The starting design is an 81-residue minibinder that lays two helices against its target, a DUF4468 domain-containing protein from Gammaproteobacteria. All structures and binding effects here are model predictions, and none is an experimental finding.

Target sequence: MKKVLMAGFLGFGLVGCVSMPTPTDKPMTDIVEVVDVGGKTKDQLFEQSKVWIARSFKSANNVIQYQDKASGRIIGKGNIPFPCSGFIDCGAFGKDKVNFTIQIDTKDNKARVFISDITATSLTYVQGGINNIGQERPILILEHQQRIDAKLKEVVQQYKTDVVKQQVDNNW

Starting binder: QSKKKKKKEQQLLEQVLQEMMRIMAAMQAMMAYMLAALMMMGKDDKNGEMAKIMMKMLKAFMKYYIKMLKQIRKLAKKLKQ

Here is the predicted structure of the unmutated complex.
Amino acid sequence: MKKVLMAGFLGFGLVGCVSMPTPTDKPMTDIVEVVDVGGKTKDQLFEQSKVWIARSFKSANNVIQYQDKASGRIIGKGNIPFPCSGFIDCGAFGKDKVNFTIQIDTKDNKARVFISDITATSLTYVQGGINNIGQERPILILEHQQRIDAKLKEVVQQYKTDVVKQQVDNNW
Amino acid sequence: QSKKKKKKEQQLLEQVLQEMMRIMAAMQAMMAYMLAALMMMGKDDKNGEMAKIMMKMLKAFMKYYIKMLKQIRKLAKKLKQ
Repeated sequence: MKKVLMAGFLGFGLVGCVSMPTPTDKPMTDIVEVVDVGGKTKDQLFEQSKVWIARSFKSANNVIQYQDKASGRIIGKGNIPFPCSGFIDCGAFGKDKVNFTIQIDTKDNKARVFISDITATSLTYVQGGINNIGQERPILILEHQQRIDAKLKEVVQQYKTDVVKQQVDNNW
Repeated sequence: QSKKKKKKEQQLLEQVLQEMMRIMAAMQAMMAYMLAALMMMGKDDKNGEMAKIMMKMLKAFMKYYIKMLKQIRKLAKKLKQ
């Protein structure tokens, strides 16, 4: 009992440098990035991007919302764990999920990744927020917006890494 | 008239207050834990050295909590206007 209380208290002391949250009424800026994936045709990227969306984001239904091979356009729904920071912030938001729309436009040797409609949902009860379980909400704390923006840009880099390394074997 | 815009602004402010209240609830839980740990330590802390460190941390955390409360009161005043 005493050792568990001591370990917990010392852990709190390590997070004592928490900055004040900054509320905002400005929405998150959409993310638009063009990635160079040289050595890939439009059709290869289209199929690889479709697979990548399907494998990267888990949902009960319909991760891919729209696909058109002729235009090379894919629109899907993505999600990541809420990128909380520190003991207080993670106590409040650590069980939340960030949701977004992801659109990938493919051409020979490149793709454009567009991330929009960025929201958060609470997956479980959090004290003070019971009416928000499962409901999408905007990101209204600036420090959260900054961290989510950085994390989503990492997701775009993971897309580039994954499709560059991915080989589609049609001789099975 | 801007009736729809004012209603949307109030909804956003209410959502901001809910976000801040979630942070406050997490801070309250942490303070309760810190107080319980301090009470247990005071029984076995011969020179009070660990209790002094823990009290200093708790005081700093309470100052931060009061700043949050002031921010919430400021936001709540905006909601009533």

Helix 1 makes most of the contacts, running from the target's P138 and L140, past F93 and I88, to its greasy N-terminal helix. Along the way, binder E19 forms a salt bridge with target R137, and binder R22 forms one with target D96. Helix 2 lies alongside, reaching from target M6 and F9 to the loop carrying M20, P21 and P23. Each round mutates the best binder so far, which I call the parent sequence.

Round 1 is R22K+M57D, and binding is expected to decrease relative to the parent sequence. On helix 1, lysine keeps arginine's links to target D96 and S122 but loses the hydrogen bond to the A92 backbone and the contacts with V126 and G129. On helix 2, aspartate leaves target F9 and G13 for F12, putting a charge against a hydrophobic surface. Either change could be responsible.

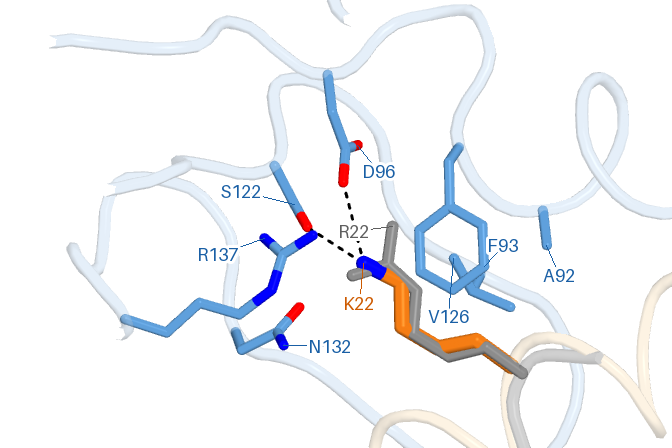
R22K near target A92, F93, D96 and S122, with the old side chain in gray, the new one in orange and target residues in blue. These views use one predicted model apiece and draw its polar contacts as dashes; only those that persist from model to model count as bonds in the text.

Round 2 is M68H, which on its own appears to strongly disfavor predicted binding. This helix 2 methionine rests on target M20 and P21. Histidine is stiffer and more polar, but the variant has no reliable pose, so the contacts cannot tell us what goes wrong.

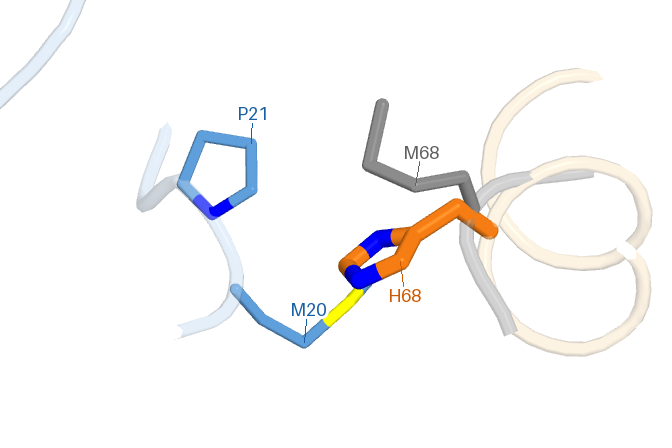
M68H laid onto the parent's pose, beside target M20 and P21.

In round 3, the modelled interaction of the M20A variant loses a great deal of strength against the parent sequence, and its placement becomes uncertain. Binder M20 reaches from helix 1 to target P21 and P23. Alanine is probably too short to cover those proline rings.

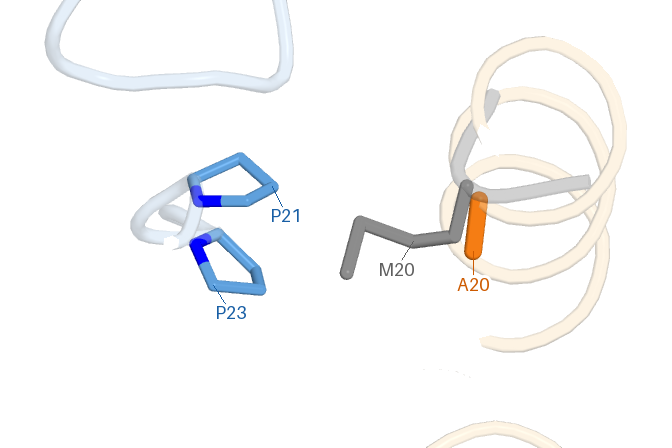
Binder M20A with target P21 and P23.

Round 4 brings Q15V, and binding is expected to increase. Glutamine at this helix 1 position touches only target P138, whereas valine also meets R137 and L140. A compact, branched hydrophobe seems to fit the patch better than a polar amide. Q15V joins the parent sequence.

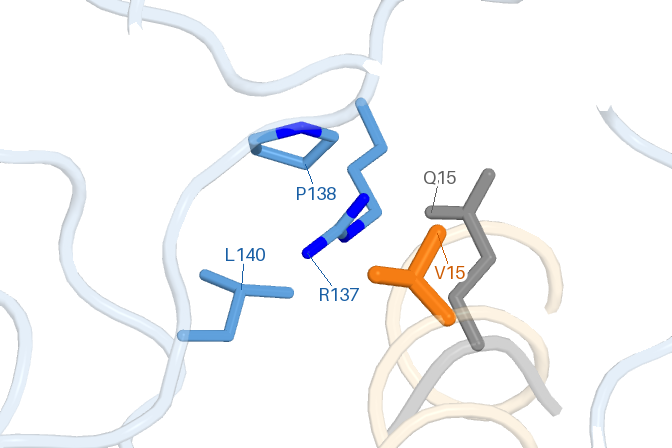
Q15V with target R137, P138 and L140.

Round 5 is Q18R+E19Q, a helix 1 pair that appears neutral for predicted binding. Arginine gives up glutamine's contact with target I130. Q19 stays against target F93 and trades the salt bridge with R137 for a hydrogen bond, which may be an adequate substitute. The parent stays as it is.

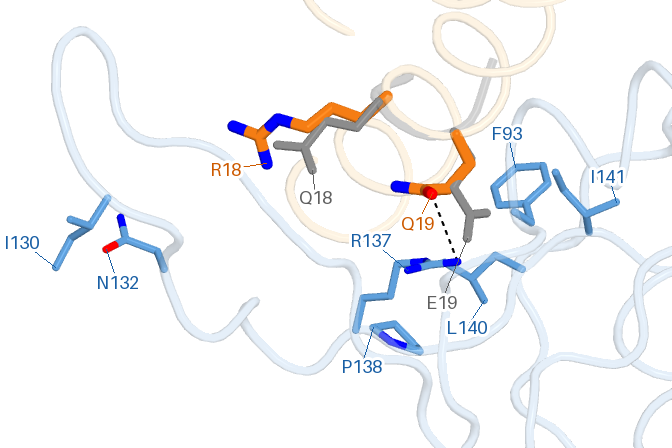
Q18R+E19Q near target F93, I130 and R137.

With M27E+Q71W in round 6, the predicted interaction loses strength. Tryptophan on helix 2 settles against target P23, which glutamine only grazes. On helix 1, E27 still touches target I88, but now offers a carboxylate to a nonpolar side chain. That mismatch is a plausible cost, though the mutations are not separated, and binder Y33 and M40 also lose hold of target L5.

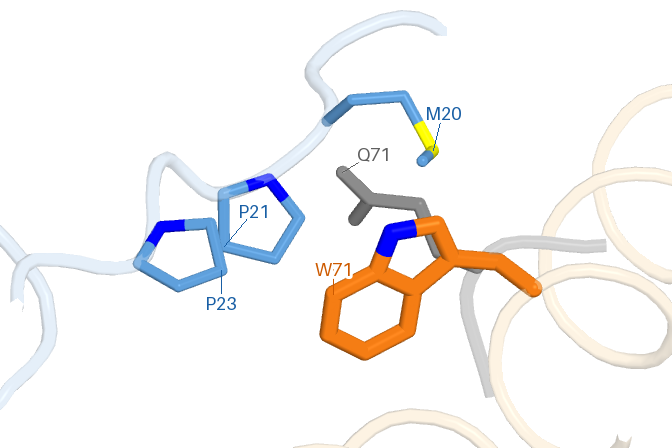
Q71W beside target M20, P21 and P23.

Round 7 combines A60K+M68H on helix 2, and binding is expected to rise above that of the parent sequence. Neither alanine nor lysine at 60 makes a lasting target contact. H68 sits against target M20 and P21 just as methionine does, and binder M20 picks up target P23. These contacts do not explain the contrast with round 2. Both K60 and V15 are now present, so histidine's effect seems to depend on context. Both mutations carry forward.

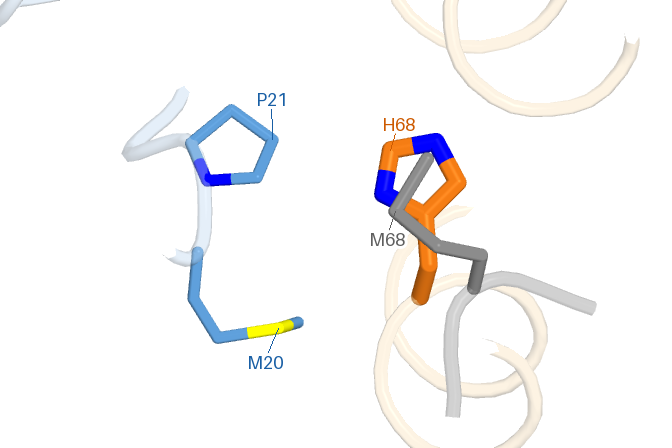
M68H against target M20 and P21.

Round 8 is L75M, which taken alone appears binding-neutral in the model. Near the end of helix 2, the longer methionine reaches target P23, where leucine only brushes it. Extra contact at this edge apparently adds little, and the parent keeps leucine.

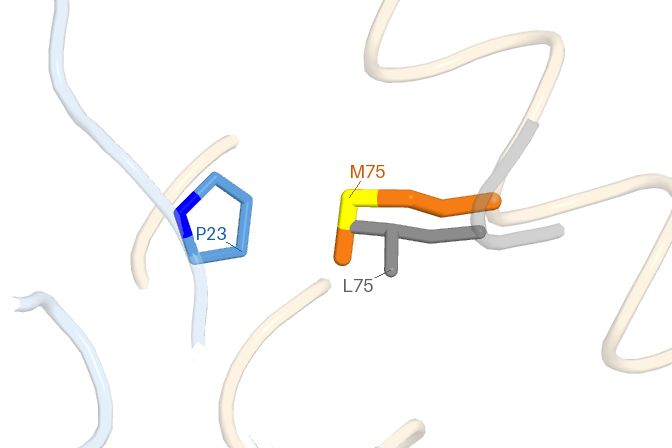
L75M next to target P23.

In round 9, the modelled interaction of L12F+M40T keeps the strength of the parent sequence. Phenylalanine retains leucine's contact with target L140 and adds D25 and P138. At the other end of helix 1, threonine loses methionine's contact with target M1 and hardly reaches L5. The effects may cancel, or both may be small. Neither is kept.

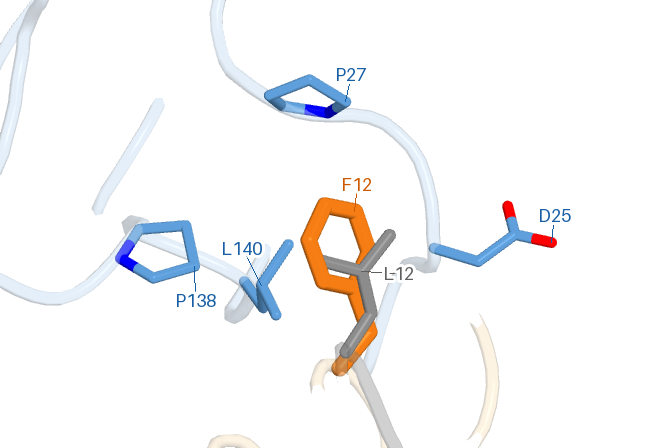
L12F among target D25, P138 and L140.

Round 10 is E19Y, and binding is expected to drop. Tyrosine keeps target F93 and adds P21, I141 and H144, but the salt bridge to R137 disappears and the pose shifts. Binder L12 leaves target L140, and binder V15 leaves R137 and P138. The ring seems to gain its contacts at its neighbors' expense.

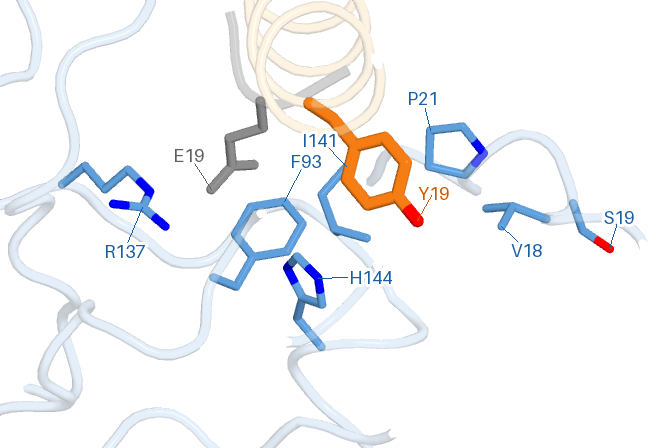
E19Y with target P21, F93, R137, I141 and H144.

Round 11 is Y64W, which by itself appears to leave predicted binding about unchanged. The larger ring on helix 2 swaps target M20 for target F12, C17 and V18. That looks like an even exchange of mostly hydrophobic contacts, and tyrosine stays.

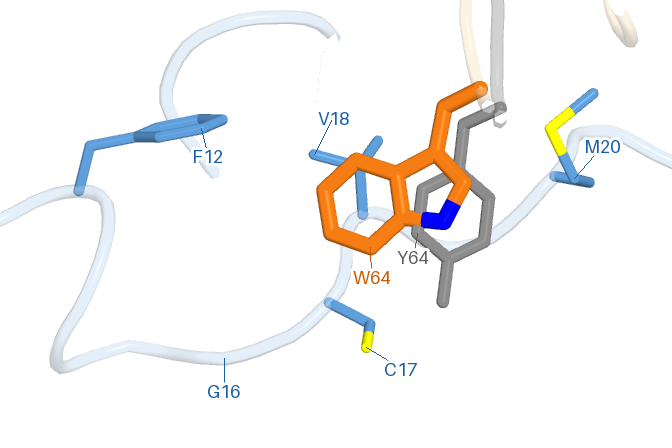
Y64W near target F12, C17, V18 and M20.

With E19F in round 12, the computed interaction weakens against the parent sequence. Phenylalanine finds the same target residues as tyrosine, again with a shifted pose, no salt bridge to R137, and binder L12 and V15 displaced. So tyrosine's hydroxyl is unlikely to be the problem. Since uncharged glutamine is tolerated in round 5, I suspect the bulky ring and its lack of a polar link to R137.

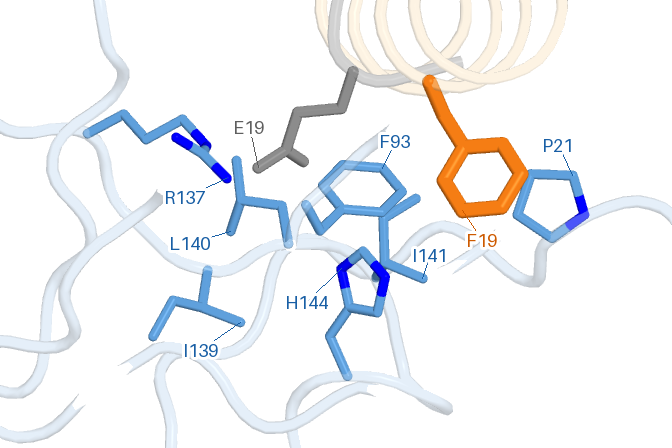
E19F with target P21, F93, R137 and I141.

Round 13 is V16I+E19D, both on helix 1, and binding is expected to improve. The partners stay the same: I16 lies against target P23 and L140, while D19 touches F93 and bridges to R137. Isoleucine may fill its space better, or the shorter acid may hold the salt bridge more snugly, but the contacts cannot settle it. Both enter the parent sequence.

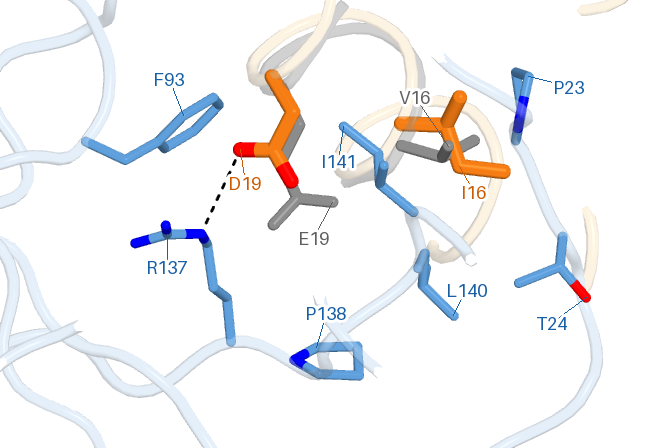
V16I+E19D with target P23, F93, R137 and L140.

Round 14 is R22Y, which alone appears to disfavor predicted binding heavily, leaving no dependable pose. Arginine pairs with target D96, hydrogen-bonds to S122 and the A92 backbone, and leans on F93 and V126. Tyrosine has neither the charge nor the multiple hydrogen-bond donors, so it probably cannot sustain that network.

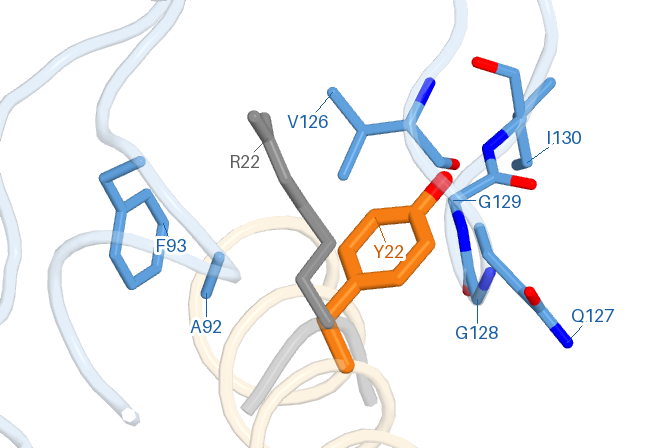
R22Y laid onto the parent's pose, near target A92, F93 and V126.

In round 15, the F61L variant's predicted interaction holds level with the parent sequence. Phenylalanine on helix 2 touches target I88, while leucine finds no steady partner. That contact looks dispensable, perhaps because helix 1 also covers I88. The parent keeps F61.

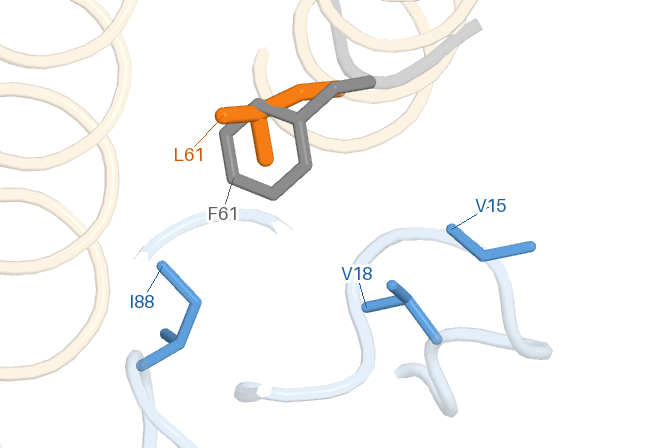
F61L near target V15, V18 and I88.

Round 16 is R22K+M30G, and binding is expected to fall sharply, with the binder no longer reliably placed. Glycine removes the side chain lying against target F12, F87 and I88, and tends to destabilize helices. Lysine probably weakens the hydrogen-bond network at 22. The round 1 variant still docks with K22, which casts suspicion on M30G, but the backgrounds differ and neither mutation is isolated.

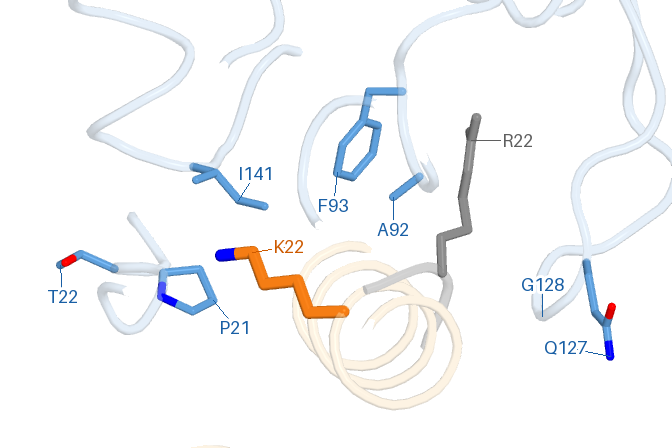
R22K laid onto the parent's pose, near target A92, F93 and Q127.

The best design overall comes from round 13 and carries Q15V+V16I+E19D+A60K+M68H. Its modelled interface is confident, and it is predicted to bind far better than the start.

Final binder: QSKKKKKKEQQLLEVILQDMMRIMAAMQAMMAYMLAALMMMGKDDKNGEMAKIMMKMLKKFMKYYIKHLKQIRKLAKKLKQ

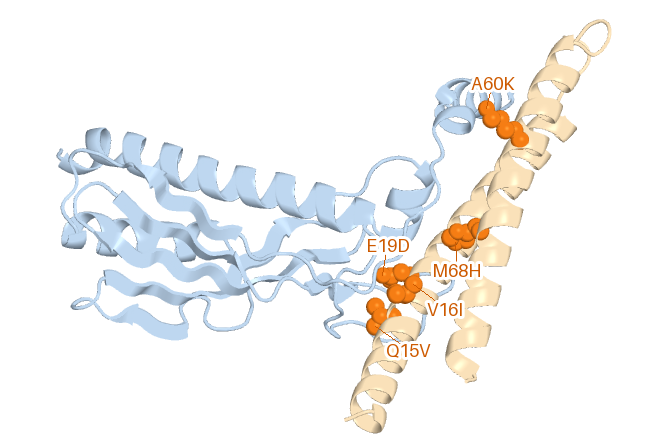
The final complex, with the target in pale blue, the binder in pale orange and side chains that differ from the start as orange spheres.

For this target, the predictions favor a largely hydrophobic helix 1 face with a polar anchor. Keep arginine at binder position 22 for target D96, S122 and A92. At 19, use a modest polar side chain that can engage target R137, such as aspartate or glutamate. Put branched hydrophobes at 15 and 16 for the patch around target L140, and keep methionine's reach at 20 for target P21 and P23. Methionines at 27, 30 and 57 also look worth keeping, although they are only changed in pairs with other mutations.

Binder positions 61, 64 and 75 tolerate the hydrophobic swaps tried, while histidine at 68 is favored only in a design that also has V15 and K60. The predictions argue against aromatic rings at 19 or 22, trimming the central methionines and, more tentatively, placing acids against the target's hydrophobic surfaces.